# Antibody replacements against PBPRA2144, one question at a time

The target is the RCK C-terminal domain of the putative transport protein PBPRA2144 from Photobacterium profundum, and the binder is an antibody Fv. Its heavy-chain residues carry the prefix H: and its light-chain residues L:, numbered sequentially along each chain.

Target sequence: KEAEEFEVQNGHKKQNLHTLNVAIRNPNLNGLQLKDVPALAEGDIVCSRLKRGEKLHVPRPDTRIETNDLLHLVGAKHALEKARLVIGE

Starting design: VH: EVQLVESGGGLVQPGGSLRLSCAASGFTFSNYDMNWVRQAPGKGLEWVANIFADGDMTYYVDSVRGRFTISRDNAKNSLYLQMNSLRAEDTAVYYCARDLTPIFSPPGNTLAYWGQGTLVTVSS VL: DIQMTQSPSTLSASVGDRVTITCRASQSIYDELAWYQQKPRKAPKLLIYKASSLQSGVPSRFSGSGSGTEFTLTISSLQPDDFATYYCQQIDILPATFGGGTKVEIK

A model of the two together, with the target as the first chain:
Amino acid sequence: KEAEEFEVQNGHKKQNLHTLNVAIRNPNLNGLQLKDVPALAEGDIVCSRLKRGEKLHVPRPDTRIETNDLLHLVGAKHALEKARLVIGE
Amino acid sequence: EVQLVESGGGLVQPGGSLRLSCAASGFTFSNYDMNWVRQAPGKGLEWVANIFADGDMTYYVDSVRGRFTISRDNAKNSLYLQMNSLRAEDTAVYYCARDLTPIFSPPGNTLAYWGQGTLVTVSS
Amino acid sequence: DIQMTQSPSTLSASVGDRVTITCRASQSIYDELAWYQQKPRKAPKLLIYKASSLQSGVPSRFSGSGSGTEFTLTISSLQPDDFATYYCQQIDILPATFGGGTKVEIK
Repeated sequence: KEAEEFEVQNGHKKQNLHTLNVAIRNPNLNGLQLKDVPALAEGDIVCSRLKRGEKLHVPRPDTRIETNDLLHLVGAKHALEKARLVIGE
Repeated sequence: EVQLVESGGGLVQPGGSLRLSCAASGFTFSNYDMNWVRQAPGKGLEWVANIFADGDMTYYVDSVRGRFTISRDNAKNSLYLQMNSLRAEDTAVYYCARDLTPIFSPPGNTLAYWGQGTLVTVSS
Repeated sequence: DIQMTQSPSTLSASVGDRVTITCRASQSIYDELAWYQQKPRKAPKLLIYKASSLQSGVPSRFSGSGSGTEFTLTISSLQPDDFATYYCQQIDILPATFGGGTKVEIK
């Protein structure tokens, strides 16, 4: 969320990052790998955690998502809003 | 310099309560997930709880779920562990630990920075 | 929960010895494994993350290898400072479980 941290970690630039928890409600996404979800790739969104049932996983680009997975997303506000419309519809 | 300083340990009777604190400095506290790890005397390490950087999600090892509450106050750069219904098996040194990378970097539950620990003794 | 089995539980060695410690996970954790060193009455110190990446400030005699379910920590030439207890930890799924530890003692 803080531009200060981005400046320190990734080329040392401050950026206003937001987080969003979104459940996979769109059945057309079931079984896709995270890298193949266009709204995430297009918006430079990082999925930092994936919760499936009661377990919290560290996701990878090849991690397959399932309906009702909860994704913890980090990115710019507008990109997250766009991703939510695709993922949670 | 990253620093984590735990406090609030002590002697408590079974069934009692105790609140641990961890004061953080040297980094932007609100950008990091935080953890509690404990170690019973003469025993190994046990991960206890995790809280997300913004405080919106918490996770606990089964043995403490429902009895312990992890929380944070990002304005005060502080992490807390409220421990209720304490049992003899909760006796341990409790460590505050920070993840290696902030939330916007590739994920990690790797505990790069640790405090000195605070001892909790639960004895009848 | 993922069970982490660490072996041996205790190891006696002399300065200069090559020391190998093994950690086995009950299911694949890919490369999501960390190694820690702990000396008596001190907090653990991160040595290795992502199975094989050396943390800053850690001597190059420490190395990690493995993926999936089998992982090793190697000390190429044991030094006096290396007598300590070592823990692995899987970091793939919470709870982020630790191995039982390996105490490296002076022979």

Every structure and every binding effect described here is computed, and none has been measured.

## H:N109S

Problem: H:Asn109, in CDR-H3, hydrogen-bonds to the target's Arg49. Can the shorter H:Ser109 do the same job?

Solution: The variant comes out level in the prediction, so the starting design remains the running best. H:Ser109 keeps the hydrogen bond to Arg49, probably because it is also a small polar residue.

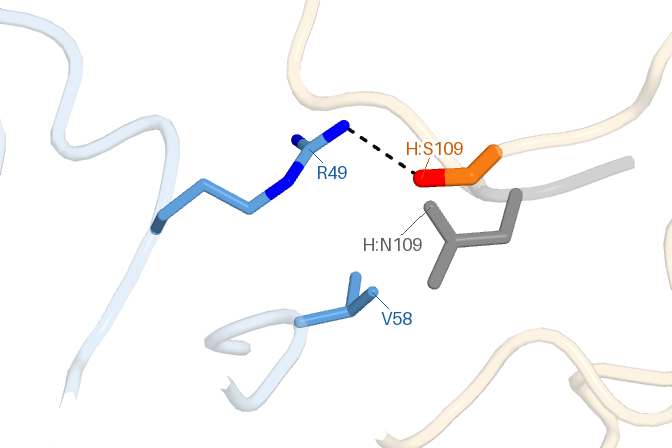
H:N109S beside target Arg49 and Val58, with the old side chain in gray, the new one in orange and the target's residues in blue. Here and below, any dashes link polar atoms that lie close in one sampled model; the discussion ignores those that don't recur across predictions.

## L:Y30E/L:L94V

Problem: In CDR-L1, L:Tyr30 lies against the target's Arg60. In CDR-L3, L:Leu94 touches Leu56 and shares a backbone-to-backbone hydrogen bond with it. What happens with an acid at the first position and a smaller hydrophobic residue at the second?

Solution: This pair is predicted to weaken binding, and neither replacement is carried forward. The model places neither new side chain reliably. Losing the aromatic ring beside Arg60 may contribute, but the two changes can't be separated.

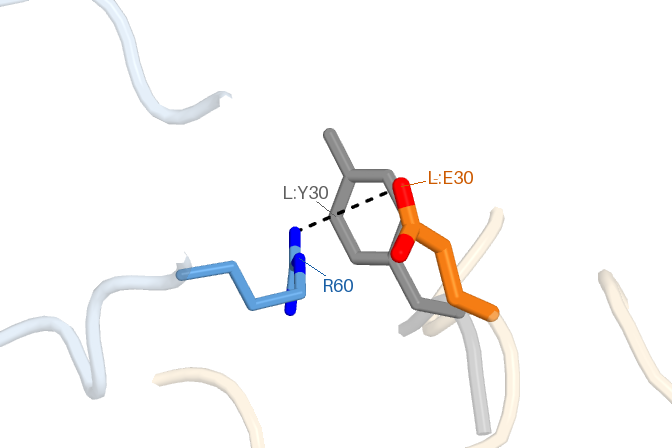
L:Y30E near target Arg60.

## H:N31H/L:I93Y

Problem: H:Asn31, in CDR-H1, has no steady contact with the target. L:Ile93, in CDR-L3, rests against the target's Lys55 and His57. Would aromatic rings at both places add anything?

Solution: The variant is predicted to bind more weakly, and the starting design stays in place. Neither ring gets a trustworthy position, so the contacts explain little. Tyrosine's bulk at L:93 is one possible cause.

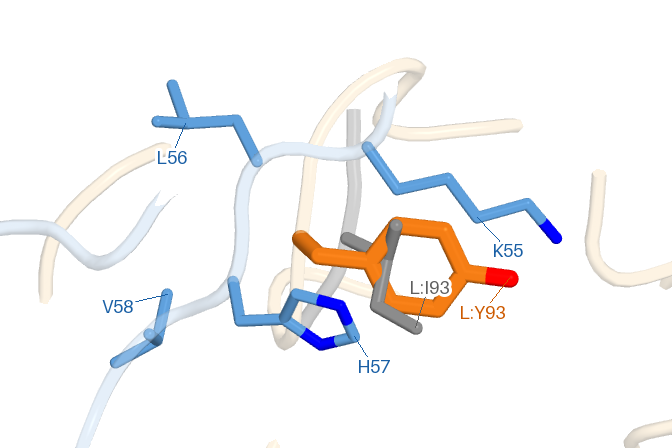
L:I93Y near target Lys55, Leu56, His57 and Val58, with the variant laid onto the earlier design's pose.

## H:F104L/L:D92Y

Problem: H:Phe104, in CDR-H3, touches the target's Phe6, Asn10 and Leu17. L:Asp92, in CDR-L3, forms a salt bridge with Arg60 and a backbone-to-backbone hydrogen bond with Val58. Can a smaller hydrophobic residue and an uncharged ring replace them?

Solution: The prediction puts this variant level with the running best, which doesn't change. The binder shifts its pose. H:Leu104 reaches Asn10, Leu17 and Val74, while L:Tyr92 keeps the backbone bond and lies against Val58. New hydrophobic contact may offset the lost salt bridge.

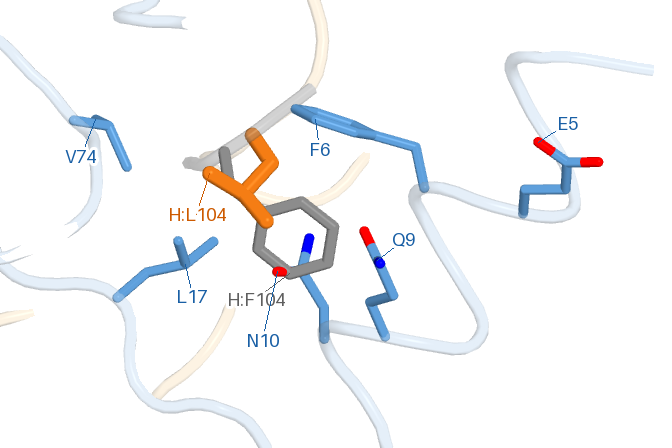
H:F104L near target Glu5, Phe6, Gln9, Asn10, Leu17 and Val74.

## H:N109E

Problem: H:Asn109 still hydrogen-bonds to the target's Arg49. Does a negative charge make a better partner for that arginine?

Solution: It comes out behind in the prediction and is dropped. This is surprising, since opposite charges attract, and the model gives H:Glu109 no dependable position. The contacts don't explain the loss.

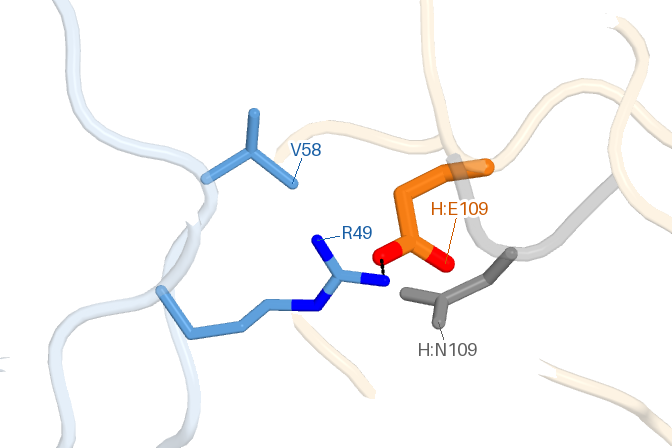
H:N109E near target Arg49 and Val58.

## L:L94S

Problem: L:Leu94 touches the target's Leu56 and pairs with it backbone to backbone. What does a small polar side chain do here?

Solution: The variant is predicted to bind more tightly and becomes the running best. L:Ser94 keeps the backbone pairing, its side chain adds a hydrogen bond to the backbone of Leu56, and its own backbone bonds to Lys55. That extra hydrogen bonding is the likely reason, although the pose also shifts and H:Asp54 loses its bond to Thr19.

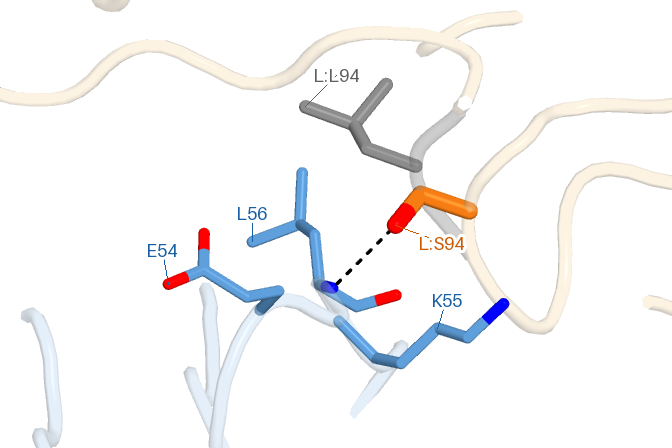
L:L94S near target Glu54, Lys55 and Leu56.

## H:Y59M/H:F104Y

Problem: The running best now carries L:Ser94. In it, H:Tyr59, in CDR-H2, lies against the target's Lys51 and Leu56, and H:Phe104 touches Val8, Leu17 and Val74. How do a flexible methionine and an added hydroxyl compare?

Solution: Together they are predicted to strengthen binding, and both are kept. H:Met59 holds the same two neighbours, while H:Tyr104 now meets Phe6 and Val8. Tyrosine's hydroxyl may suit a partly exposed spot, but the credit can't be divided.

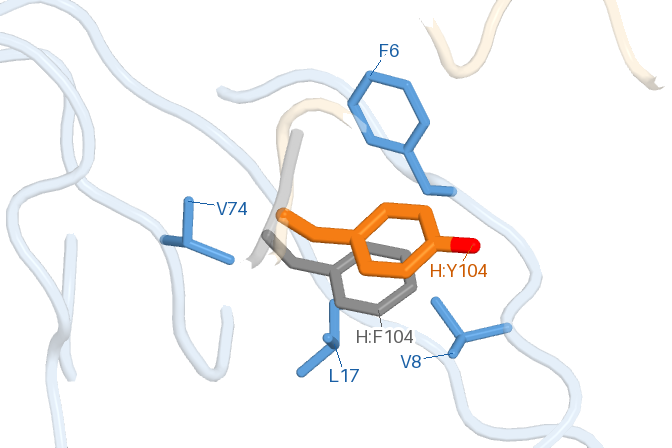
H:F104Y near target Phe6, Val8, Leu17 and Val74.

## H:N109S, on the new running best

Problem: In this pose H:Asn109 makes only slight contact with the target's Arg49. Does serine matter more or less than before?

Solution: Again the variant comes out level, and asparagine stays. H:Ser109 has no steady contact, though H:Pro107 gains one with Ser48. With so little contact to lose, a small effect is unsurprising.

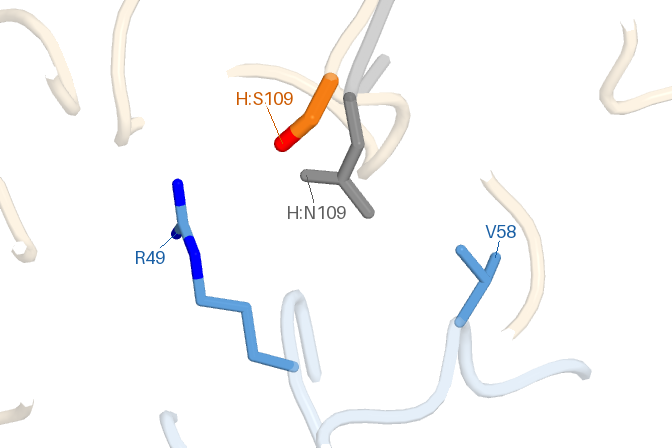
H:N109S near target Arg49 and Val58, in the later design.

## H:N31R/L:Y30I

Problem: H:Asn31 grazes the target's Phe6 and Glu7, and L:Tyr30 lies against Arg60. Could a positive charge near Glu7 pay off while isoleucine stands in for the tyrosine?

Solution: The variant comes out behind in the prediction, and neither replacement stays. H:Arg31 does gain contact with Glu7, including a hydrogen bond to its backbone, and L:Ile30 still touches Arg60. Losing the aromatic ring is a plausible cost, but the pair leaves this open.

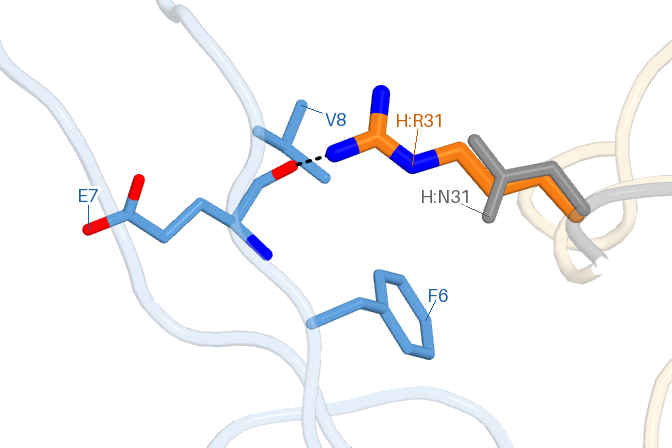
H:N31R near target Phe6, Glu7 and Val8.

## L:Y30L

Problem: L:Tyr30 sits against the target's Arg60. Is a greasy side chain enough when this position changes alone?

Solution: This replacement is predicted to weaken binding, so tyrosine remains. L:Leu30 still touches Arg60, but H:Tyr104 loses Phe6 and Val8. An aromatic ring probably suits the positively charged arginine better than leucine does.

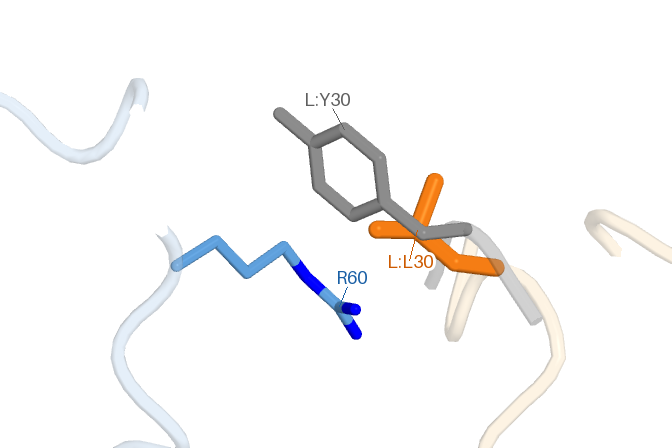
L:Y30L near target Arg60.

## H:D33E

Problem: H:Asp33, in CDR-H1, forms a salt bridge with the target's Arg49. Does it help to lengthen the acid by one carbon?

Solution: The two acids are predicted to bind about equally well, and aspartate stays for now. H:Glu33 forms the same salt bridge, as its matching charge would suggest.

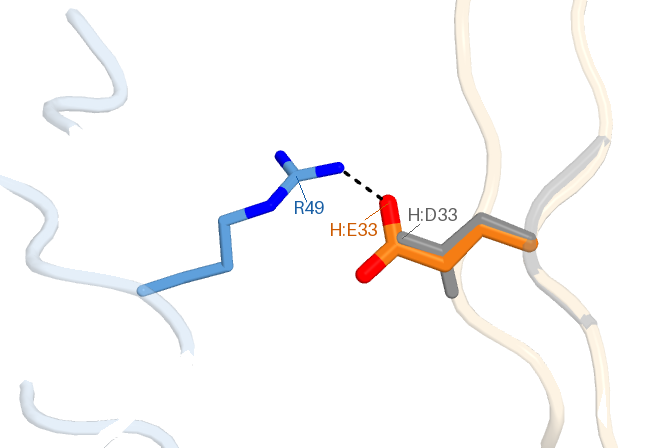
H:D33E near target Arg49, with the old binder laid onto the new pose.

## L:P95R

Problem: L:Pro95, in CDR-L3, makes only slight contact with the target's Lys55. Can a long, charged side chain find more to hold?

Solution: The variant is predicted to bind far more weakly, a large loss for a single replacement, and proline stays. The model can't settle L:Arg95. Repulsion between two positive charges, arginine and Lys55, is a likely contributor.

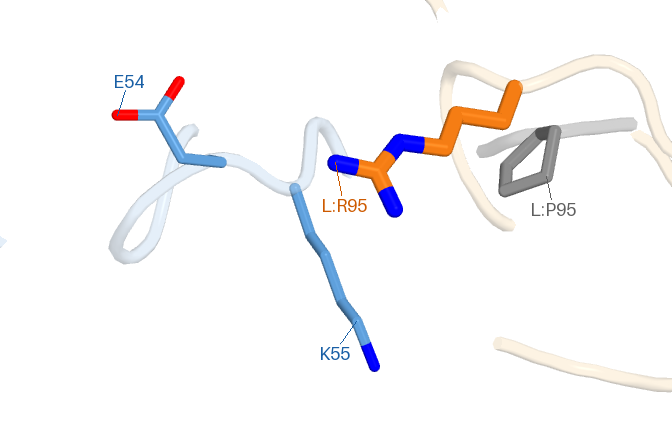
L:P95R near target Glu54 and Lys55.

## H:D56S/H:S105G

Problem: In the running best, H:Asp56, in CDR-H2, forms a salt bridge with the target's Lys1, and H:Ser105, in CDR-H3, grazes Ser48. What if both become smaller and the acid goes?

Solution: The pair comes out ahead in the prediction, and both replacements are carried forward. H:Ser56 gives up Lys1 and hydrogen-bonds to Asn21, while H:Gly105 only skims Phe6 and Val46. Elsewhere H:Asp54 bonds to Thr19 and H:Ile103 reaches Val74. Smaller side chains may allow this rearrangement, but neither can be credited alone.

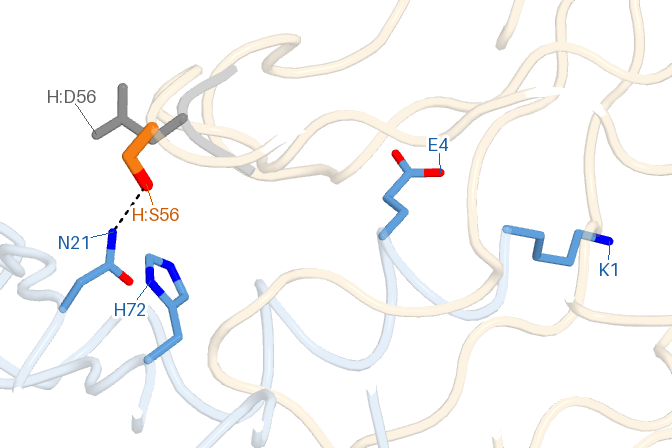
H:D56S near target Lys1, Glu4, Asn21 and His72.

## H:N109M

Problem: H:Asn109 is again hydrogen-bonded to the target's Arg49. Can a hydrophobic side chain replace a polar one?

Solution: It comes out level, and the running best keeps asparagine. H:Met109 turns to Val58, a natural hydrophobic partner, while the backbone of neighbouring H:Gly108 bonds to Arg49. Those gains may balance the lost bond.

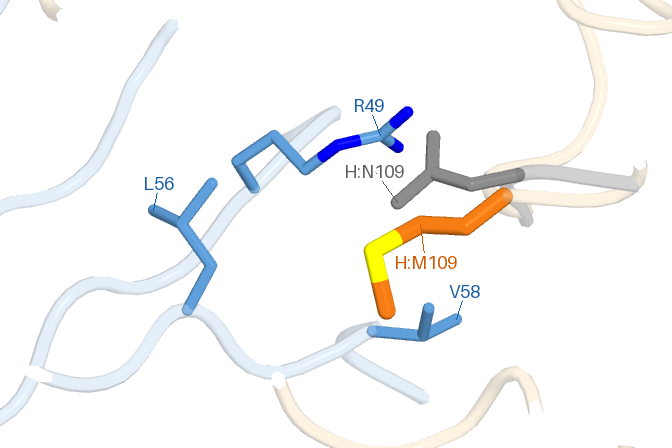
H:N109M near target Arg49, Leu56 and Val58.

## H:G105W

Problem: H:Gly105 only skims the target's Phe6 and Val46. Would the largest side chain fill space there?

Solution: Tryptophan is predicted to weaken binding, and glycine stays. H:Trp105 does lie against Phe6, but H:Ile103 loses Val74 and H:Tyr104 loses its hydrogen bond to Glu7. Its bulk probably disturbs the rest of the loop.

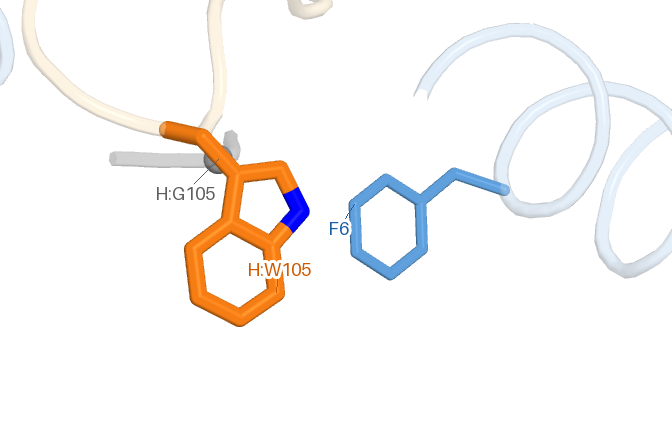
H:G105W near target Phe6.

## H:D33E, on the new running best

Problem: H:Asp33 still forms its salt bridge with the target's Arg49, but H:Ser56 and H:Gly105 are now in place. Does the longer acid fare differently?

Solution: This time the replacement is predicted to strengthen binding, and H:Glu33 joins the running best. It keeps the salt bridge and also lies along Arg49, even as H:Asp99 loses its own salt bridge there. The added length may allow the fuller contact, though the earlier level result shows that the benefit depends on the surrounding design.

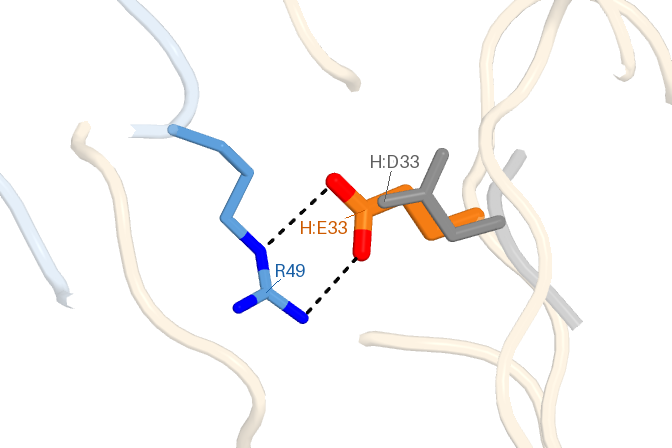
H:D33E near target Arg49, in the later design.

## L:D92E

Problem: L:Asp92 forms a salt bridge with the target's Arg60 and pairs with Val58 through the backbone. Does a longer acid help here too?

Solution: The variant comes out level, and aspartate stays. L:Glu92 reproduces both contacts, in keeping with its identical charge.

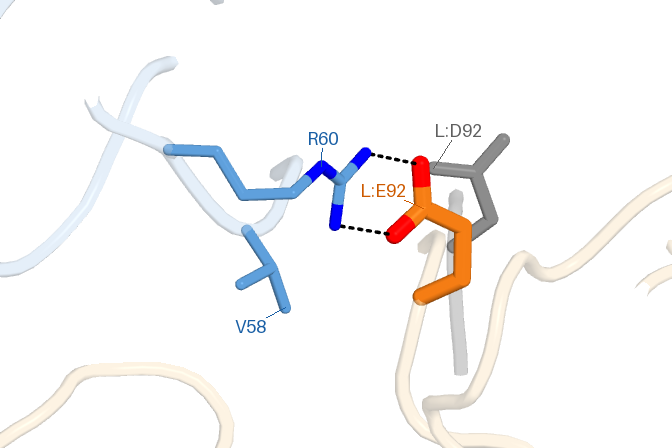
L:D92E near target Val58 and Arg60.

## H:E33N/L:D92G

Problem: H:Glu33 holds the target's Arg49 and L:Asp92 holds Arg60, each through a salt bridge. What remains if both charges go?

Solution: The pair is predicted to bind more weakly, and neither replacement is kept. H:Asn33 hardly meets Arg49, and L:Gly92 keeps only the backbone bond to Val58. H:Asp99 regains its salt bridge with Arg49, apparently without making up the difference. Lost charge pairing is the likely cause, its share at each position unknown.

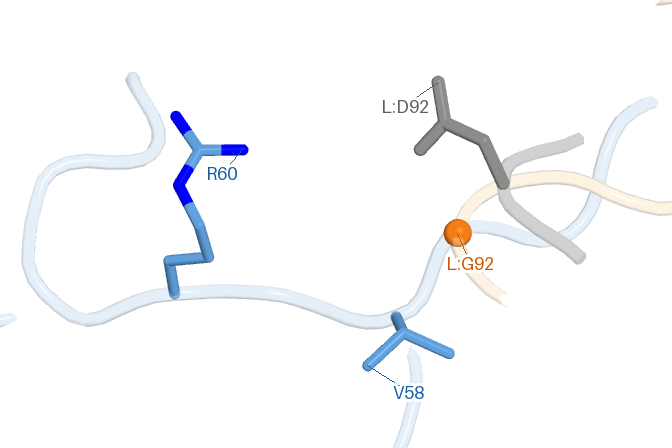
L:D92G near target Val58 and Arg60.

## The final design

The overall best carries H:D33E/H:D56S/H:Y59M/H:F104Y/H:S105G/L:L94S and is predicted to bind far more tightly than the starting design.

Final design: VH: EVQLVESGGGLVQPGGSLRLSCAASGFTFSNYEMNWVRQAPGKGLEWVANIFADGSMTMYVDSVRGRFTISRDNAKNSLYLQMNSLRAEDTAVYYCARDLTPIYGPPGNTLAYWGQGTLVTVSS VL: DIQMTQSPSTLSASVGDRVTITCRASQSIYDELAWYQQKPRKAPKLLIYKASSLQSGVPSRFSGSGSGTEFTLTISSLQPDDFATYYCQQIDISPATFGGGTKVEIK

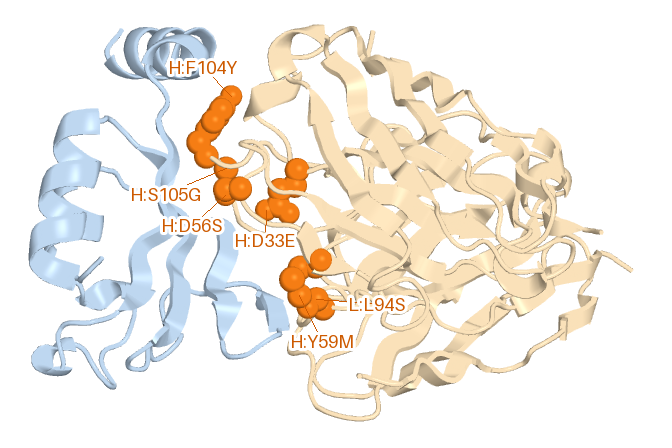
The whole final complex, with the target in pale blue, the binder in pale orange and the side chains that differ from the start as orange spheres.

## What this target wants from a binder

The predictions favor acids facing the target's two arginines. At H:33, opposite Arg49, aspartate and glutamate both work, with glutamate ahead only in the later design. At L:92, opposite Arg60, the two acids are equal. Tyrosine also came out level there alongside another change, so that charge looks useful rather than essential.

L:30 favors tyrosine against Arg60. Glutamate, isoleucine and leucine all fell behind, though only leucine was tried alone. L:94 favors a small polar serine that can hydrogen-bond to the backbone of Leu56. L:93 seems to prefer isoleucine over tyrosine, but that rests on a paired change.

In the heavy chain, serine at H:56, methionine at H:59, tyrosine at H:104 and glycine at H:105 all arrived in winning pairs, so their separate worth is unknown. H:109 accepts asparagine, serine or methionine.

The predictions advise against arginine at L:95, near Lys55, against tryptophan at H:105, and against glutamate at H:109, even though Arg49 is close by. An opposite charge nearby is no guarantee of a better predicted fit.